The target was holo-[acyl-carrier-protein] synthase from an unclassified Candidatus Omnitrophota bacterium.

Target sequence: MIIGTGIDIIEVSRVKKALDIWGDKFLNRVFTKRELSYANKKKFPHENLAARFACKEAVLKAFGDTRVGVNLKNIEVLNDSKGKPEVILHEEARRFANKNKLNKIIVSMSHTNNYAVSNAILWRNEY

Starting nanobody, numbered sequentially along the chain: DVQLQASGGGSVQAGGSLRLSCVASQNVESFLEIGWYRQVPGSQRERVALIYFFRPNYAGSVEGRFTISRDNAKNSIYLQMNNLKPEDSAVYYCRAEDDDTYWGQGTQVTVSS

All structures and effects on binding described here were computed, not measured.

## Design 1: E29L and S30G

The CDR1 mutations E29L and S30G left predicted affinity about equal to that of the parent, the best design up to that point. Binder Glu29 had grazed target Lys17, Ile21 and Trp22, while the backbone of Ser30 hydrogen-bonded to Trp22. The mutant adopted a different pose, with both positions facing target Asn40. Neither mutation was kept.

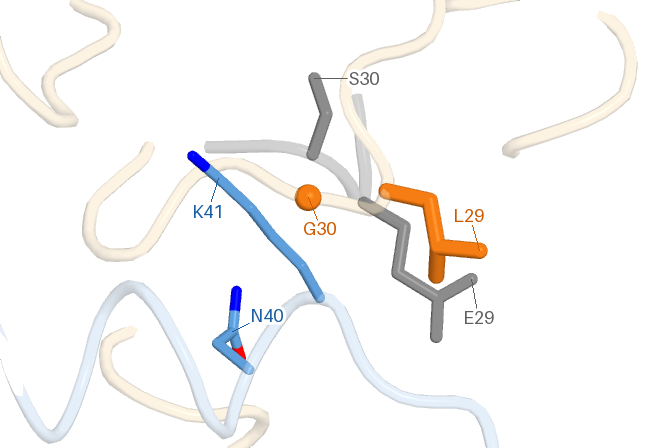
E29L and S30G near target Asn40 and Lys41, with the old binder laid onto the new pose (old side chains gray, new ones orange, target residues blue). These views use one predicted model apiece and draw its polar contacts as dashes; the text counts only contacts that most of the models share.

## Design 2: E33Y

The predicted effect of E33Y in CDR1 was neutral. A salt bridge to target Arg29 gave way to packing against the same residue, and binder Tyr52 moved from target Leu72 to Glu57. An aromatic ring can lie against arginine, which may have offset the lost charge pair. Glu33 was retained.

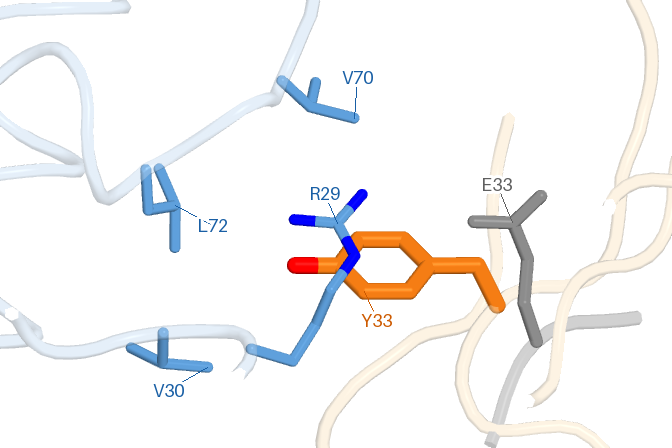
E33Y with target Arg29, Val30, Val70 and Leu72.

## Design 3: F54R

With F54R in CDR2, the nanobody was predicted to bind worse. Phe54 had rested against target Lys17, Ala18, Ile21 and Trp22, whereas the mutant could not be placed reliably. A positive charge was probably ill suited to this largely nonpolar helical patch, bordered by target Arg14 and Lys17.

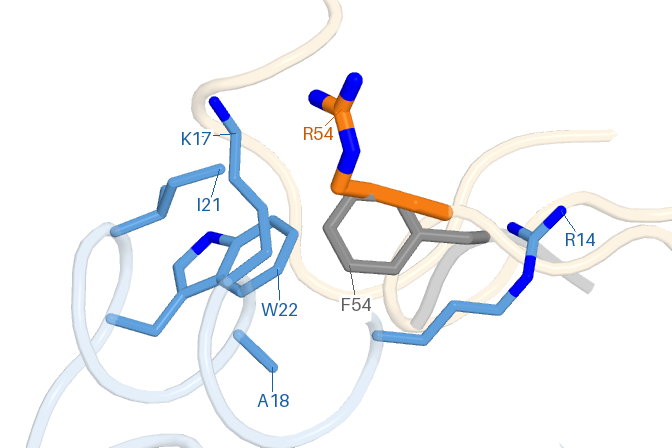
F54R with target Arg14, Lys17, Ala18, Ile21 and Trp22.

## Design 4: E29Q and S30K

Combining E29Q and S30K made no appreciable difference to predicted affinity, and the parent stood. Binder Gln29 only brushed target Trp22, and Lys30 kept the hydrogen bond that Ser30 had made to it. Because that bond used the binder's backbone, it could plausibly survive a change of side chain.

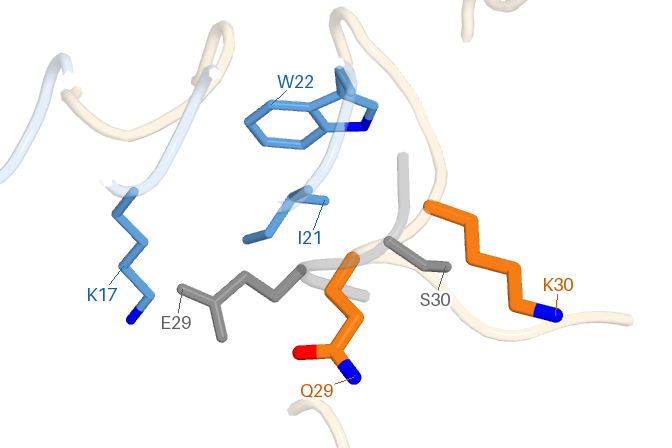
E29Q and S30K with target Lys17, Ile21 and Trp22.

## Design 5: L32S and F53V

Predicted affinity decreased with L32S in CDR1 and F53V in CDR2. Binder Leu32 had lain against target Trp22, Phe26 and Arg29, and binder Phe53 against target Trp22, Phe26 and Phe53. No dependable pose emerged for the mutant. Shrinking both side chains probably left this aromatic surface poorly covered, although their effects could not be separated.

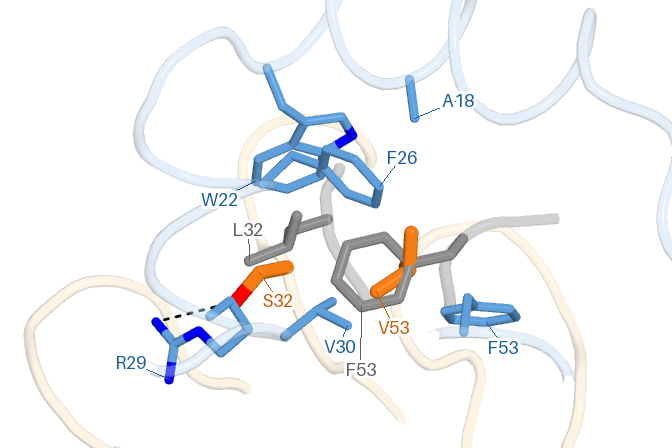
L32S and F53V with target Trp22, Phe26, Arg29 and Phe53.

## Design 6: Y58W

The CDR2 mutation Y58W was predicted to bind about as well as the parent and was not adopted. Neither ring touched the target consistently. Elsewhere, binder Arg47 met target Val70, and binder Phe54 traded target Lys17, Ile21 and Trp22 for Ile10 and Arg14, with no net benefit.

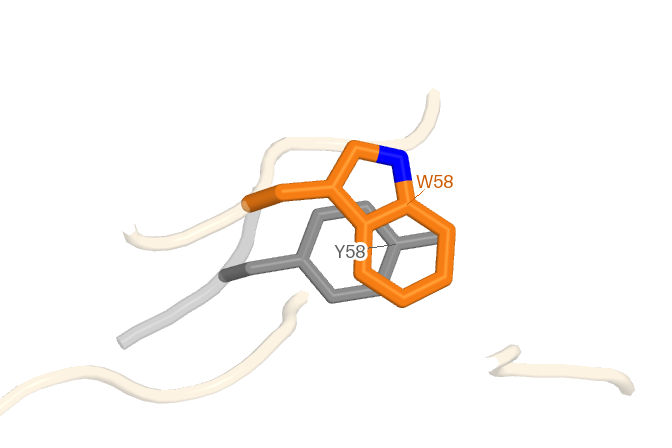
Y58W, with no target residue close enough to be drawn.

## Design 7: Y52V and F53A

Together, Y52V and F53A in CDR2 had a neutral predicted effect. The pose shifted: binder position 52 moved from target Leu72 to Arg29, and Ala53 retained only target Phe26 from the aromatic cluster. Binder Glu97 lost its salt bridge to target Arg29, but binder Arg55 gained one to target Glu57, and binder Tyr58 formed a backbone hydrogen bond with target Gly69. These new contacts may have compensated for the missing rings. The parent was kept.

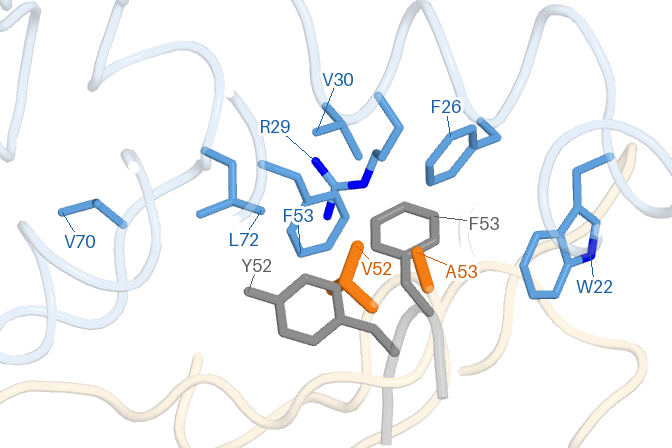
Y52V and F53A with target Trp22, Phe26, Arg29, Phe53 and Leu72.

## Design 8: A59L and E97W

Predicted affinity held steady with A59L in CDR2 and E97W in CDR3, so neither was carried forward. Position 59 made no lasting contact before or after. Binder Trp97 lay against target Arg29 in place of a salt bridge, and binder Asp99 lost its pairing with target Lys25. As at position 33, a ring seemed an acceptable partner for the arginine.

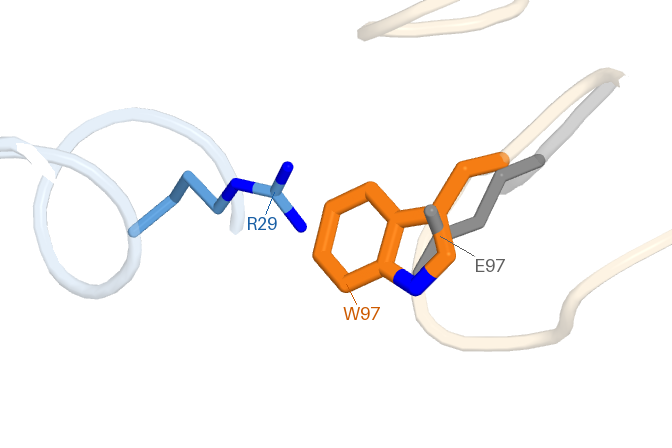
E97W with target Arg29.

## Design 9: E29P and F54M

The predicted effect of E29P with F54M was negative, and the mutant's pose was uncertain. Binder Glu29 had touched the target only lightly, whereas Phe54 had covered the helix around target Ala18 and Ile21. Proline may have constrained CDR1, or flexible methionine may have replaced the flat ring poorly; either could account for the result.

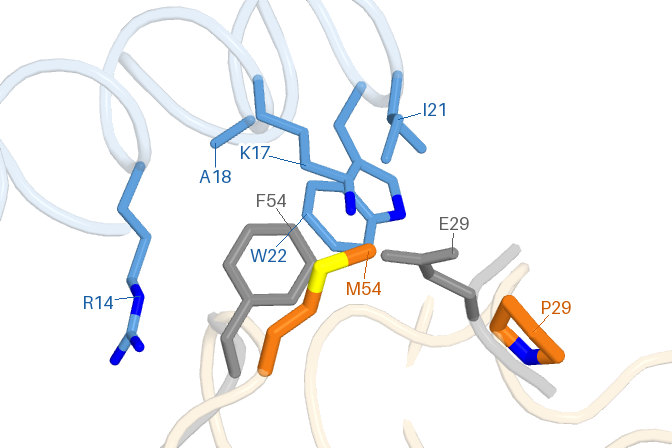
E29P and F54M with target Arg14, Lys17, Ala18, Ile21 and Trp22.

## Design 10: S30K and F54W

The design carrying S30K and F54W was predicted to bind better and became the parent. Binder Lys30 preserved the backbone hydrogen bond to target Trp22. Trp54 still touched target Ala18 but exchanged Lys17, Ile21 and Trp22 for Arg14, Val15, Phe26 and Phe53. Some contacts were lost, including the hydrogen bond from binder Arg55 to the target Ile9 backbone.

The larger indole ring probably filled the nonpolar space between the helices more fully. That S30K had been neutral alongside E29Q also pointed toward Trp54, but neither mutation was tested alone.

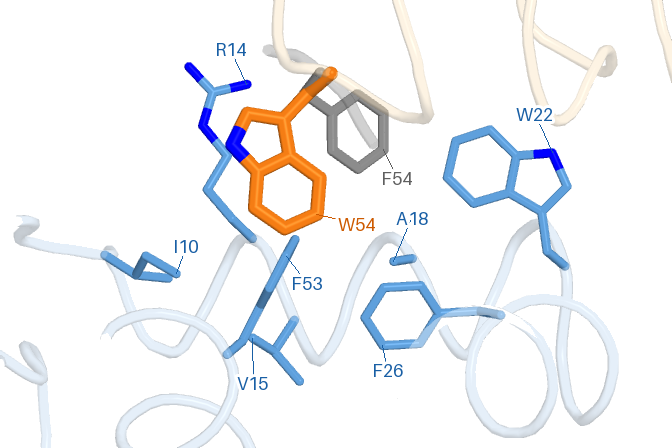
F54W with target Arg14, Val15, Ala18, Phe26 and Phe53.

## Design 11: A59T

A59T left predicted binding essentially unchanged and was set aside. Binder Ala59 had skimmed the target loop at Thr66, and threonine extended this faint contact to Arg67. The position appeared too peripheral to matter much.

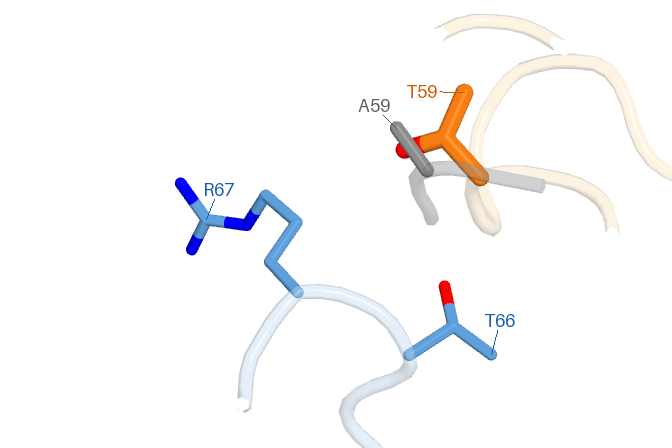
A59T with target Thr66 and Arg67.

## Design 12: E29L and N57A

Predicted affinity increased with E29L in CDR1 and N57A in CDR2, and both were carried forward. In this parent, binder Glu29 lay against target Ile21. Leu29 kept that contact, added packing with target Trp22 and hydrogen-bonded to it through the backbone. Position 57 stayed clear of the target, while binder Tyr52 gained contact with target Glu57.

Leucine plausibly suited these nonpolar residues better than a carboxylate did, although N57A may also have contributed. E29L had brought no predicted gain in design 1, in a different sequence and pose.

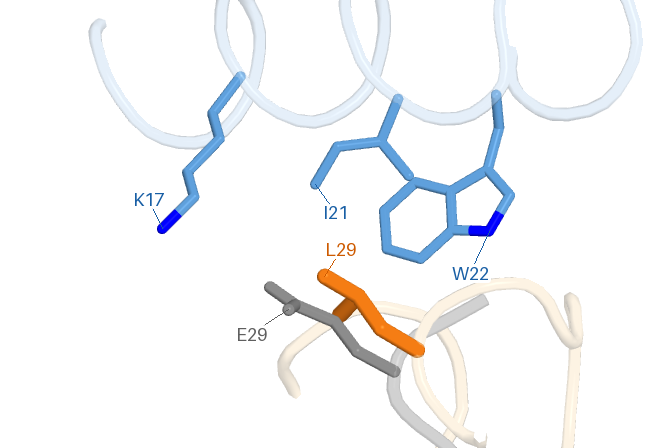
E29L with target Lys17, Ile21 and Trp22.

## Design 13: F53L and A57N

With F53L and the reversion A57N, the nanobody was predicted to bind far worse. Binder Phe53 had contacted target Trp22, Phe26, Arg29 and Val30; leucine reached only target Phe26 and Phe53, and Asn57 grazed target Glu57. The pose shifted, and binder Leu29 lost its hold on target Ile21 and Trp22.

Removing the ring may have unsettled the neighboring contacts, but the reversion could share responsibility. Since Ala53 had been tolerated alongside Val52, the need for phenylalanine apparently depended on context.

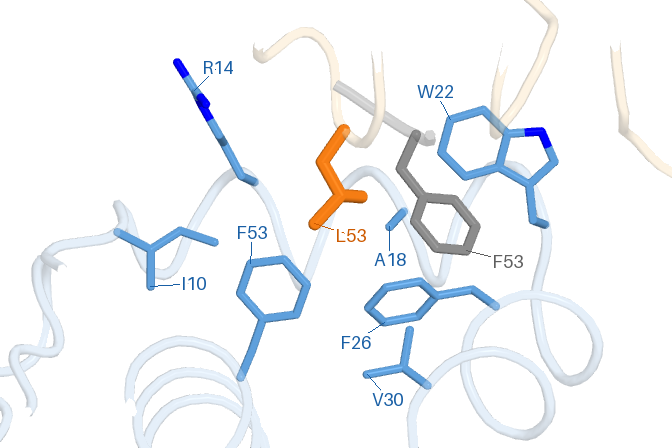
F53L with target Trp22, Phe26, Val30 and Phe53.

## Design 14: K30S and F31Y

The predicted effect of K30S and F31Y in CDR1 was negligible, and the parent remained. Binder Lys30's slight contact with target Trp22 disappeared, while Tyr31 brushed that residue as Phe31 had. Binder Leu29 also lost contact with target Ile21. Neither mutated side chain seemed central to the interface.

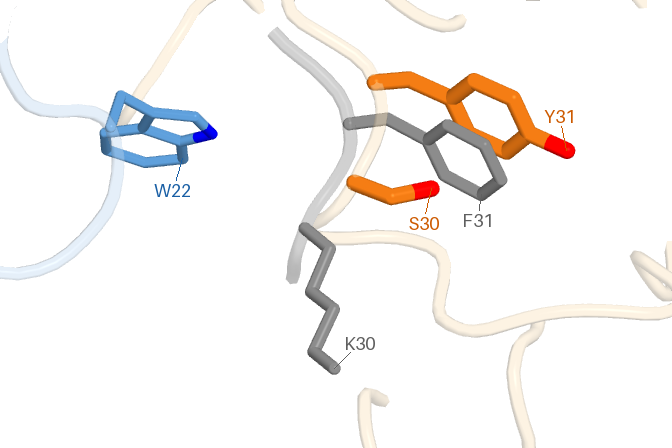
K30S and F31Y with target Trp22.

## Design 15: P56T

P56T in CDR2 had a positive predicted effect and gave the next parent. Neither proline nor threonine made sustained contact with the target. The backbone of binder Gly60, in the framework, gained a hydrogen bond to target Thr66, while binder Arg55 stopped packing against target Glu57. Removing proline's constraint may have let the loop settle more favorably, but direct contacts did not explain the gain.

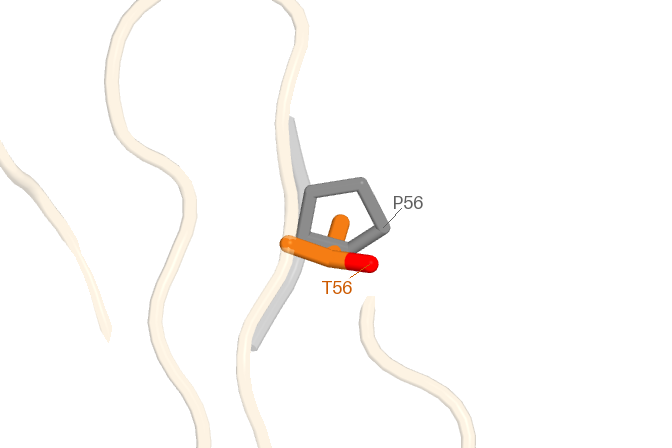
P56T, with no target residue near enough to be shown.

## Design 16: L32W

L32W lowered predicted affinity and was discarded. Binder Trp32 kept leucine's contacts with target Trp22 and Lys25 and added Arg29, and binder Glu63 formed a salt bridge with target Arg67. However, binder Leu29 no longer packed against target Ile21 and Trp22, and the bond from binder Gly60 to target Thr66 vanished. The bulkier ring probably gained its contact at the expense of the surrounding fit.

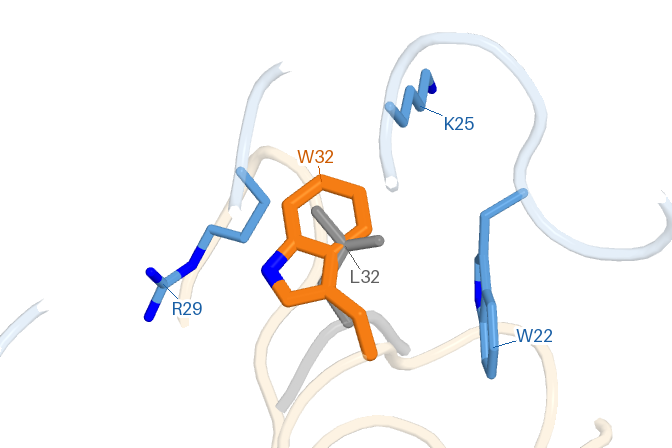
L32W with target Trp22, Lys25 and Arg29.

## Design 17: D99Q

With D99Q in CDR3, predicted binding was much the same, so Asp99 stayed. Glutamine gave up the salt bridge to target Lys25, and the hydrogen bond between binder Gly60 and target Thr66 was lost as well. Neither interaction therefore seemed essential.

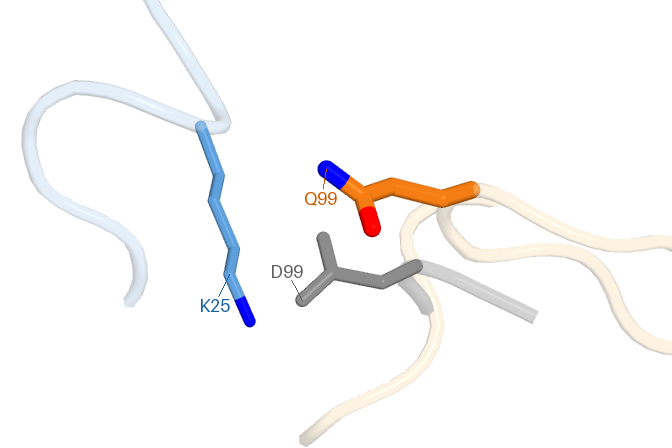
D99Q with target Lys25.

## What the predictions favored

The best design overall was design 15, carrying E29L, S30K, F54W, P56T and N57A. It was predicted to bind far better than the starting nanobody, with moderate confidence in the modelled interface.

Final sequence: DVQLQASGGGSVQAGGSLRLSCVASQNVLKFLEIGWYRQVPGSQRERVALIYFWRTAYAGSVEGRFTISRDNAKNSIYLQMNNLKPEDSAVYYCRAEDDDTYWGQGTQVTVSS

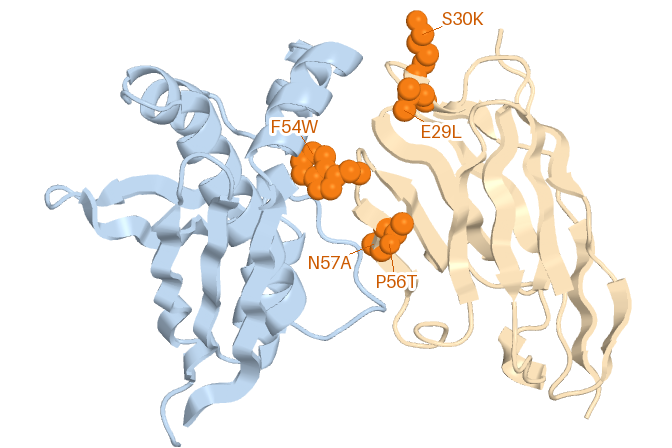
The whole final complex, with the target pale blue, the binder pale orange and side chains that differ from the start as orange spheres.

The predictions favored nonpolar side chains fitted to the target's helices. Binder Trp54 lay among target Ile10, Arg14, Val15, Ala18, Phe26 and Phe53, and binder Phe53 covered target Trp22, Phe26, Arg29 and Val30. Medium-sized leucines completed the patch, with binder Leu29 against target Ile21 and Trp22, and binder Leu32 against target Trp22 and Lys25.

Polar contacts surrounded this core. Binder Arg55 paired with target Asp8 and the Ile9 backbone, and was never varied; binder Tyr52 hydrogen-bonded to target Glu57. Binder Glu33 and Glu97 paired with target Arg29, and binder Asp99 with target Lys25, although each acid could be replaced without predicted loss. Away from direct contact, the predictions favored threonine over proline at binder position 56.

The changes to avoid were arginine at binder position 54 and tryptophan at 32, along with the combinations L32S with F53V, E29P with F54M and, above all, F53L with A57N. The predictions favored a large aromatic residue at 54, with phenylalanine kept at 53 and leucines at 29 and 32.